Scientist: The starting design is a 68-residue minibinder against a GST C-terminal domain-containing protein from Brassicaceae.

Target sequence: MQWFPALRAAAITKSEDAKAKGMEEVEEGLLRLEEAFVALSKGKPFFGGEDIGLMDICFGSFLVLLKAREKLKGEKLLDESKTPSLCKWADEYLSDDTVKNVVPNVDKIAEFIGELEVKGQS

Starting design: DELFEKAWSVAKQFVPDPRLEPYHRRLAYLNYLRVEANKRGEDPSAAIERFYEVARELAEAELAIANQ

This is the structural model for those sequences.
């Protein structure tokens, strides 16, 4: 089924081969989400259509975790060349008036994930 | 909260590991509470702080699974 398993594997494994597989699974999962977004949004800005709906709120929690992992690794996971509609959705979601001032702090999340990974390596 | 559960039934298909689904569900629900409080002009701080706590628990669970 699905694809955020690879986000965990890519973020926390030390094996180069397991890390590469994890990144491929993250990429495949994002491509599947791109397809779902296009189908569900029907040309509108959000999963919920013209306005943020409950689907956008659910996927917004995944987005915050994804952004934290991007920050921690210094890599793009949401890549406009591969998932252009998700990238646009992410920008629209994060800038929406009902969301923008109450988004959890991505830097804080990346920081404590990084601290946990260092402890796990020691 | 029937509407949240319907949305979650779709979104949960993208959760990486079934052992992690409860954490992701809690994060999504806290996200919902935060947005709803913001719409009502209420202080979302408690939901934001709880979100950080659950996100840390999720990261700890991910590490525990990886160390198996």
């Amino acid at each position: 089924m699905q694809w955020f398993p690879a986000l965990r594997a890519a973020a926390i494994t030390k094996s180069e081969d397991a890390k590469a597989k994890g990144m491929e699974e993250v990429e495949e999962g994002l491509l599947r989400l791109e397809e779902a977004f296009v189908a569900l949004s029907k040309g509108k800005p959000f999963f919920g259509g013209e306005d943020i709906g409950l689907m956008d709120i659910c996927f917004g929690s995944f987005l915050v975790l994804l952004k934290a992992r991007e920050k921690l690794k210094g890599e793009k996971l949401l890549d406009e060349s591969k998932t252009p509609s998700l990238c646009k959705w992410a920008d629209e979601y994060l800038s929406d008036d009902t969301v923008k001032n109450v988004v959890p702090n991505v830097d804080k999340i990346a920081e404590f994930i990084g601290e946990l990974e260092v402890k796990g390596q020691s | 909260d029937e509407l949240f559960e319907k949305a979650w039934s779709v979104a949960k298909q993208f959760v990486p590991d079934p052992r992690l689904e409860p954490y992701h569900r809690r994060l999504a629900y806290l996200n919902y509470l935060r947005v709803e409080a913001n719409k009502r002009g209420e202080d979302p701080s408690a939901a934001i702080e709880r979100f950080y706590e659950v996100a840390r628990e999720l990261a700890e669970a991910e590490l525990a699974i990886a160390n198996q």

How does it sit?

Colleague: Three helices make contact. The first lays binder F4, A7, W8, A11 and F14 over a hydrophobic patch that includes target L54, M55, C58, F59 and F62. The second runs past target I57 toward V102, and the third covers target P104, I109 and F112. None of these binders has been made or assayed, so structures and outcomes alike are computed.

Scientist: What does the mutation L63→I do in the third helix?

Colleague: Predicted binding is essentially unchanged. The leucine only grazes target I12 and L116, while isoleucine rests against target L116 and E117. The closer contact brings no advantage, so leucine stays.

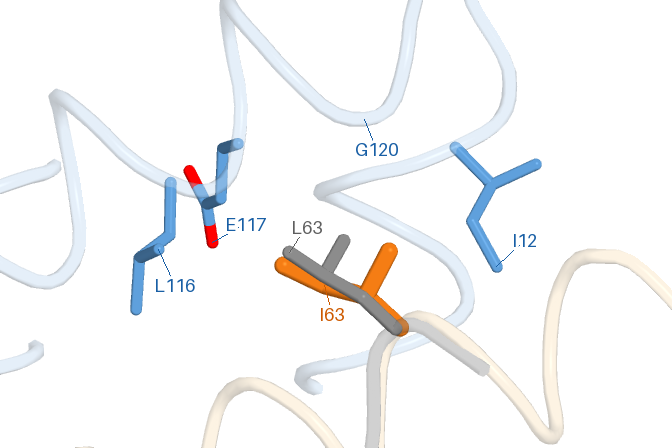
L63→I near target I12, L116 and E117, with the old side chain gray, the new one orange and target residues blue. Each close-up shows one of several predicted models, with close polar atoms joined by dashes; the description keeps to bonds found in a majority of the models.

Scientist: And D17→E, in the loop after the first helix?

Colleague: The predicted effect is neutral. Aspartate skims target P5 and R8, and the longer glutamate skims target Q2. Neither acid finds a firm partner, and D17 remains.

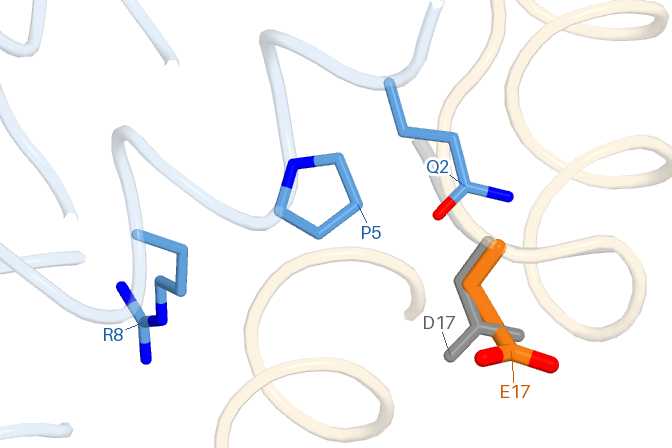
D17→E with target Q2, P5 and R8.

Scientist: What about A55→S in the third helix?

Colleague: It ties by the score. Both small side chains lie against target F112, so the added hydroxyl seems tolerated but unhelpful. The starting sequence is still the working design.

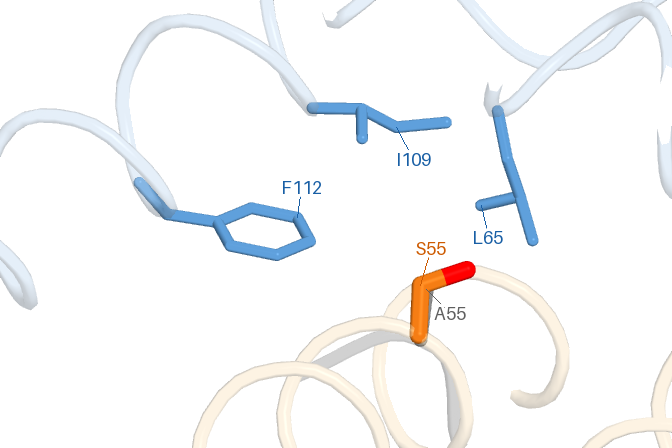
A55→S with target L65, I109 and F112.

Scientist: Suppose A7→L in the first helix comes with A55→Y.

Colleague: That is a large predicted loss, and both are dropped. Binder position 7 keeps target L54 and M55, and the tyrosine reaches beyond target F112 to L65, I109 and I113. However, binder W8 and A11 leave target C58, and binder F51 leaves target V64. The added bulk may prop the helices away from the surface, though either mutation could be responsible.

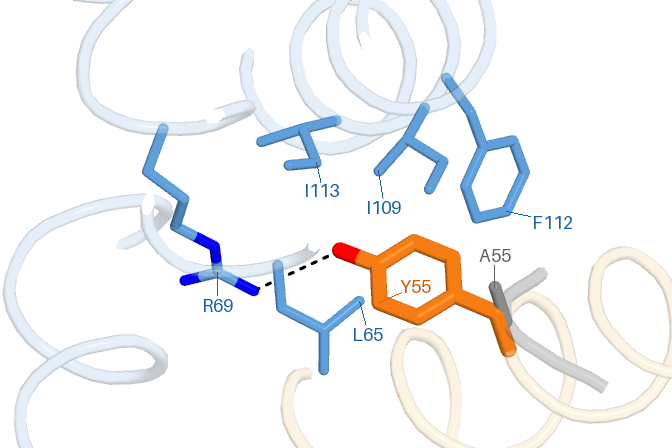
A55→Y with target L65, I109, F112 and I113.

Scientist: How do Q13→L in the first helix and V35→I in the second fare?

Colleague: The pair is superior by the score and becomes the working design. Glutamine hardly reaches target M1 and Q2, whereas leucine settles against target R8 and A11. Isoleucine keeps the valine's contact with target I57 and adds V99. Binder V10 and F14 also pick up target L7. Wider nonpolar contact plausibly explains the gain, but neither mutation can be credited alone.

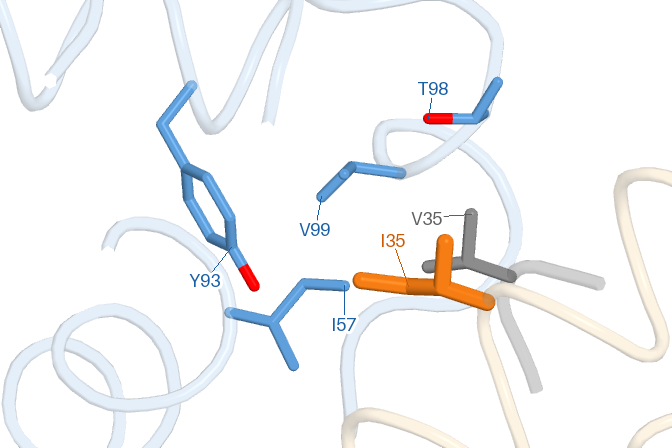
V35→I with target I57, Y93, T98 and V99.

Scientist: From there, what happens with F14→W and K39→T?

Colleague: The calculation has no preference, so neither is kept. The phenylalanine touches target L7, A11, R32, L33 and F59. Tryptophan trades the first two for target W3 and A36, and hydrogen-bonds to the backbone of target G29. Meanwhile, threonine loosens the lysine's contact with target T98, and binder V10 and L13 lose some packing. The gains and losses may cancel.

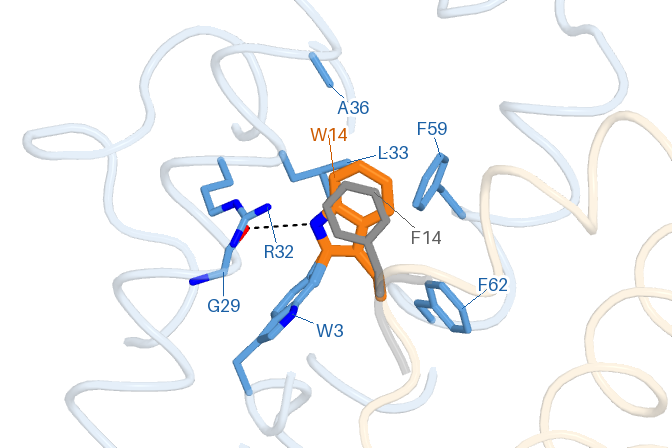
F14→W with target W3, G29, R32, L33, A36 and F59.

Scientist: What does A28→W do in the second helix?

Colleague: It is strongly disfavored by the calculation, and alanine stays. The alanine sits directly against target C58. Tryptophan adds target L54 and I57, but binder F4 and W8 both come off that cysteine. I infer that the large ring crowds out its neighbors in the first helix.

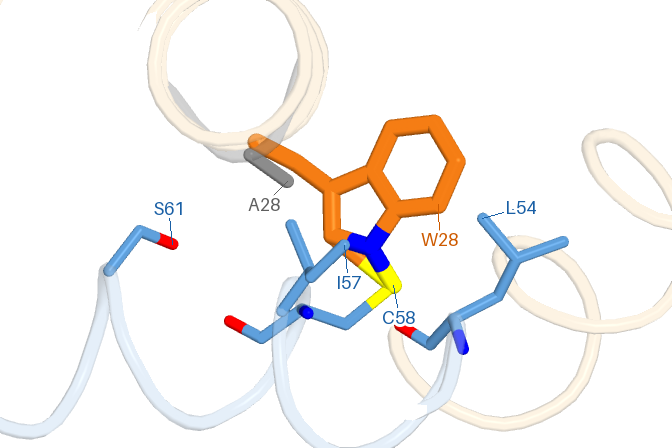
A28→W with target L54, I57, C58 and S61.

Scientist: And A11→W together with K39→H?

Colleague: Predicted binding is much weaker, so the working design stands. Tryptophan extends the alanine's contacts from target C58 and F59 to M55 and F62, while histidine loses the lysine's hold on target T98. Binder F4 and W8 lose target C58, and W8 loses target F62 too. Crowding by the tryptophan is a reasonable guess, but the histidine's share is unknown.

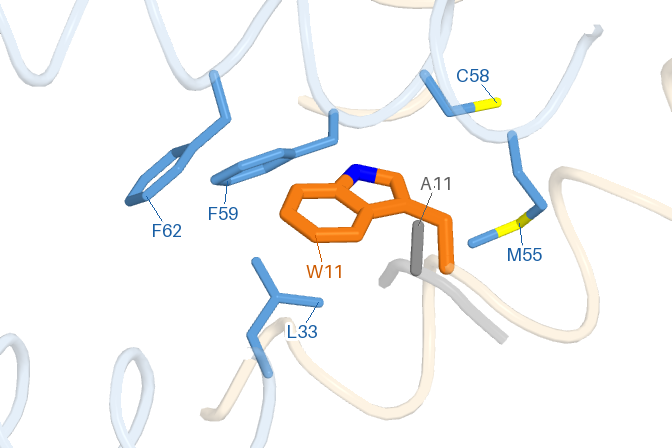
A11→W with target M55, C58, F59 and F62.

Scientist: How does L63→I behave in the current working design?

Colleague: Again there is no appreciable predicted effect. The contact shifts from target G120 to L116 and E117. This spot seems indifferent to how the side chain branches, and leucine is retained.

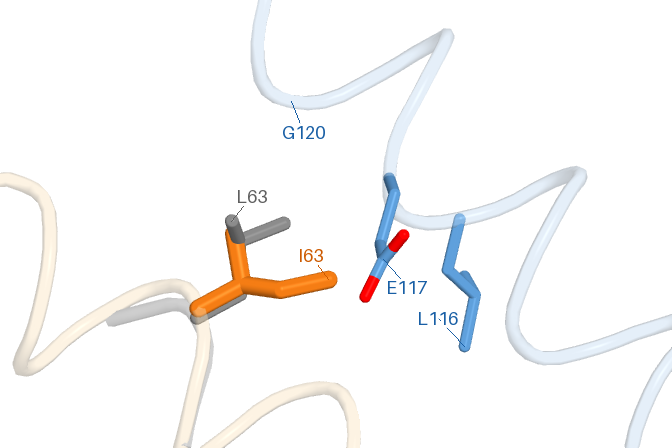
L63→I with target L116, E117 and G120.

Scientist: What comes of A28→K with Y32→F, both in the second helix?

Colleague: The predicted effect is strongly negative, and the pair is discarded. Lysine still meets target C58, but brings length and charge to a hydrophobic patch. Phenylalanine keeps target I57 and loses the tyrosine's contact with target L54. Binder F4 and W8 leave target C58, as they do with A28→W. That suggests crowding at position 28, though Y32→F may contribute.

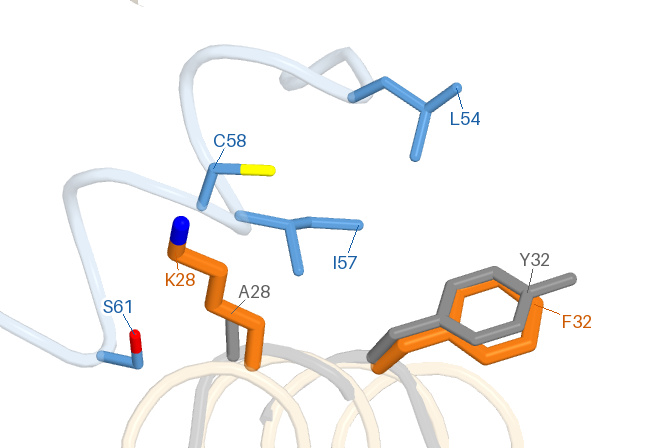
A28→K and Y32→F with target L54, I57, C58 and S61.

Scientist: What about A7→I alone?

Colleague: It is inferior by the score, so A7 remains. Isoleucine touches the same target L54 and M55 as alanine, while binder W8 loses target F62. A methyl group may already fill the space, with anything larger nudging the helix out of place.

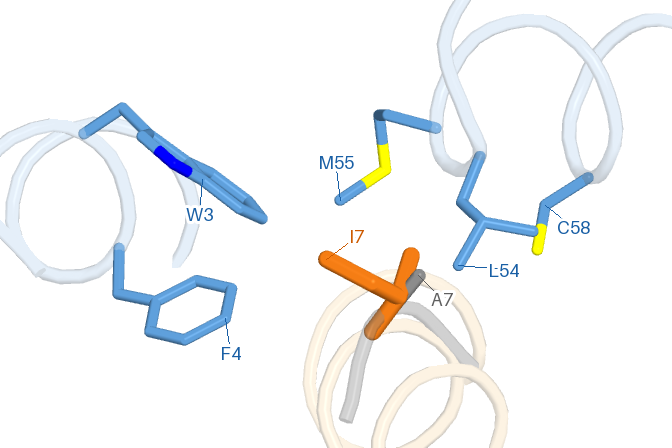
A7→I with target L54, M55 and C58.

Scientist: And A11→V?

Colleague: Predicted binding holds level, and alanine is kept. Valine adds target M55 and F62 to the existing C58 and F59, but binder V10 loses target F4 and L7, and binder L13 loses target R8. There appears to be room for a modest enlargement, without net benefit.

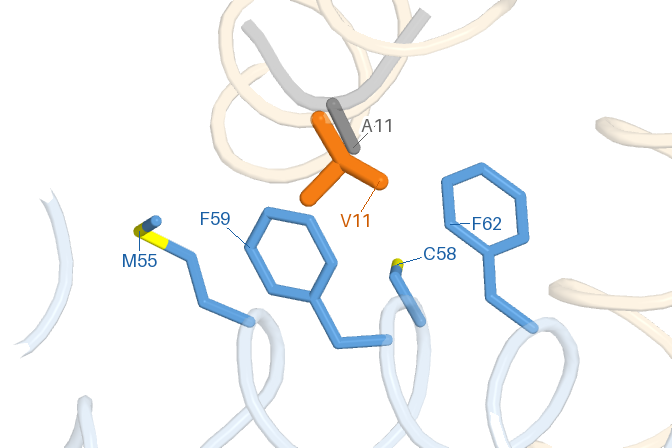
A11→V with target M55, C58, F59 and F62.

Scientist: What does the round with F14→L show?

Colleague: A predicted loss, so phenylalanine stays. Leucine keeps target F59 and finds M1 and F62, but gives up target L7, A11, R32 and L33. Since tryptophan is tolerated in its paired round, this site probably needs the reach of an aromatic ring.

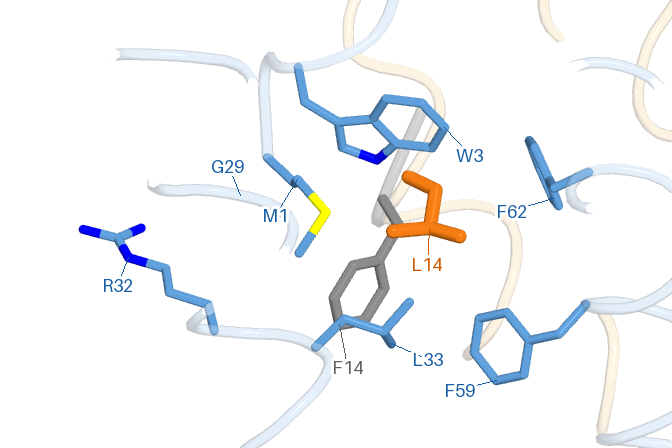
F14→L with target M1, R32, L33, F59 and F62.

Scientist: How about A7→L with Y32→W?

Colleague: That design is far inferior by the score and is set aside. Position 7 still touches target L54 and M55, and position 32 still touches target L54 and I57. Binder L13 and F14 lose target A11, which hardly explains so large a drop. The result fits the other enlargements of A7, but the tryptophan could also matter.

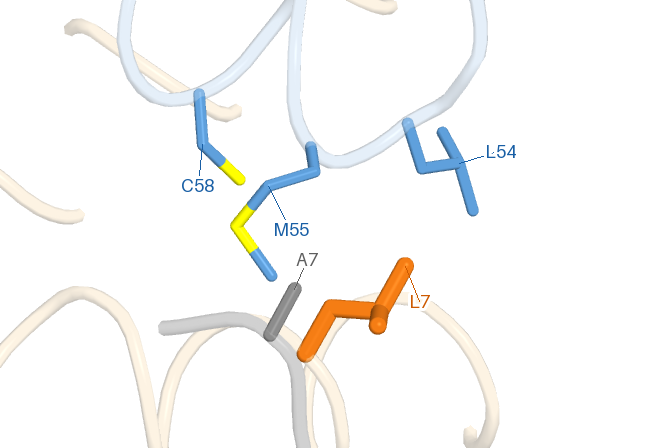
A7→L with target L54, M55 and C58.

Scientist: What does F4→I do near the binder's N-terminus?

Colleague: The predicted loss is large, and F4 is retained. Phenylalanine rests on target C58, whereas isoleucine merely brushes target L54. Binder A7 also loses target L54, and binder W8 loses target F62. The ring likely anchors this end of the helix in a way the shorter, branched chain cannot.

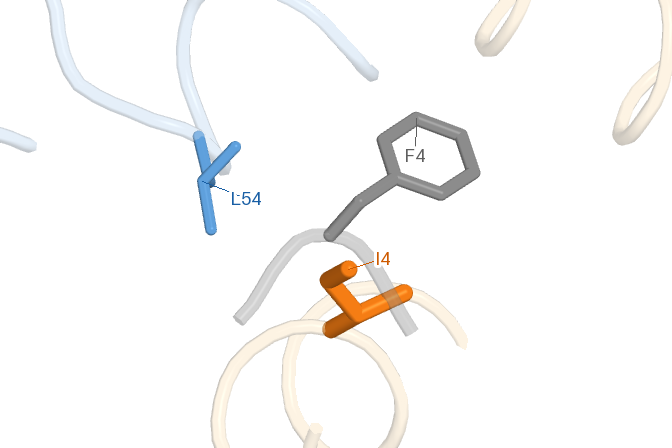
F4→I near target L54, with the old binder laid onto the new pose.

Scientist: And R34→I in the second helix?

Colleague: It is favored by the calculation and joins the working design. Arginine lies against target V102 and P104 and hydrogen-bonds to the V102 backbone. Isoleucine keeps only the packing with V102, so the local contacts don't explain the gain. Perhaps a compact nonpolar group suits this surface better than a flexible charged one that must shed water.

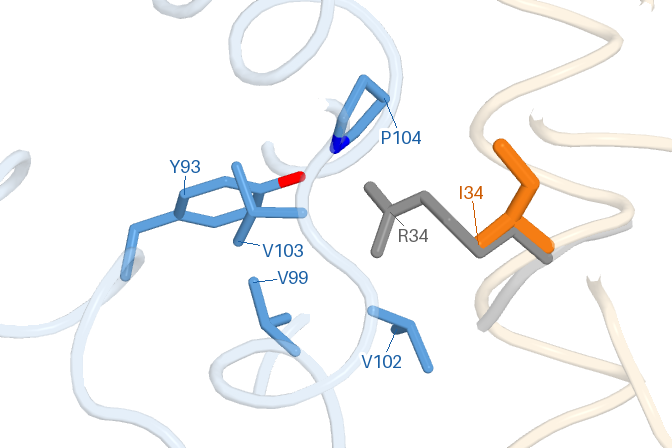
R34→I with target V99, V102 and P104.

Scientist: What follows from H24→K, early in that helix?

Colleague: Neither a predicted gain nor a loss. Both side chains lean on target F62, lysine presumably through the hydrocarbon part of its chain. Histidine stays.

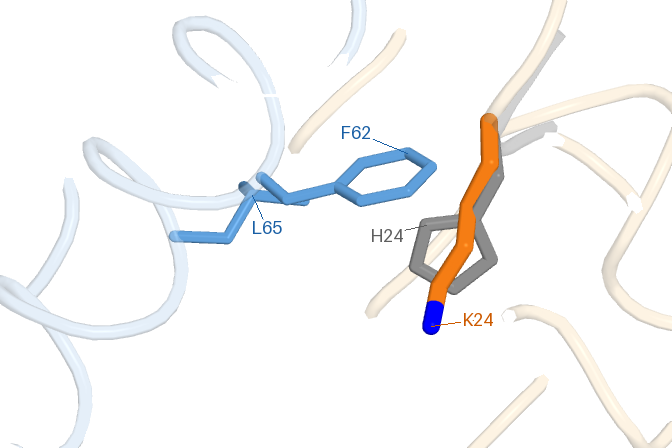
H24→K with target F62 and L65.

Scientist: And I35→L?

Colleague: The two are about equal by the score, so isoleucine remains. Each touches target I57 and V99, suggesting that either branched shape fits.

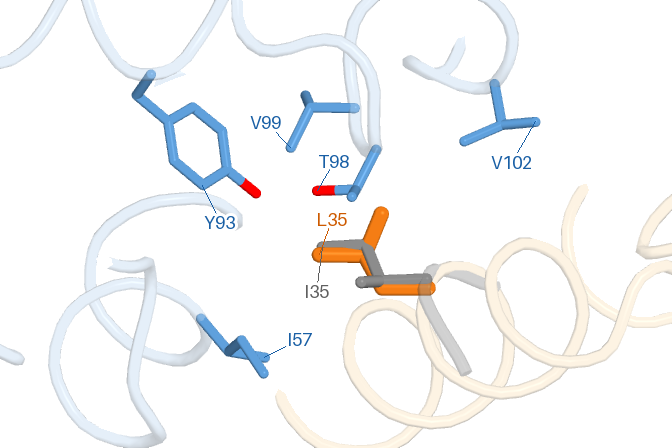
I35→L with target I57, T98, V99 and V102.

Scientist: Which design comes out best overall?

Colleague: The one carrying Q13→L, R34→I and V35→I. It is far superior to the start by the score, and its interface is predicted with confidence.

Final design: DELFEKAWSVAKLFVPDPRLEPYHRRLAYLNYLIIEANKRGEDPSAAIERFYEVARELAEAELAIANQ

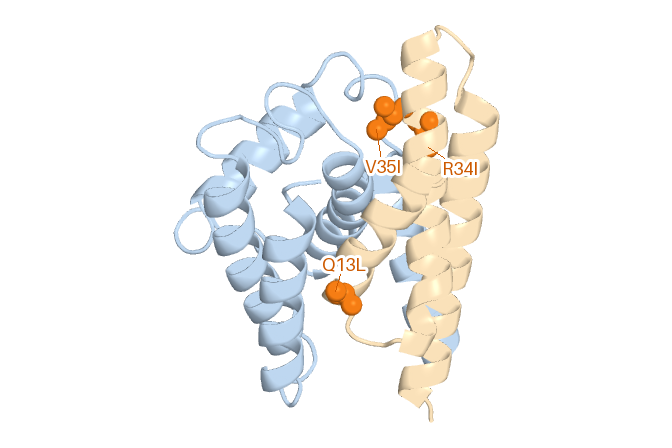
The final complex, with the target pale blue, the binder pale orange and side chains that differ from the start as orange spheres.

Scientist: So what does this target want from a binder?

Colleague: The predictions favor close hydrophobic packing around target L54 to F62. That means aromatic rings at binder positions 4 and 14, alanine at 7 and 28, and alanine or valine at 11, with binder W8 left seated on target C58 and F62. Toward the edges, they favor leucine at binder 13 together with isoleucine or leucine at 35, and isoleucine over arginine at 34.

The best design also keeps hydrogen bonds from binder N31, N38 and Y52, packing by binder F51, and a salt bridge from binder E62 to target R69, though no round probes these. Binder positions 17, 24 and 63 tolerate the swaps tried, and 55 accepts alanine or serine. The main thing to avoid is bulk at binder 7 and 28, and possibly at 11 and 55, where a large side chain can touch more of the target while dislodging its neighbors.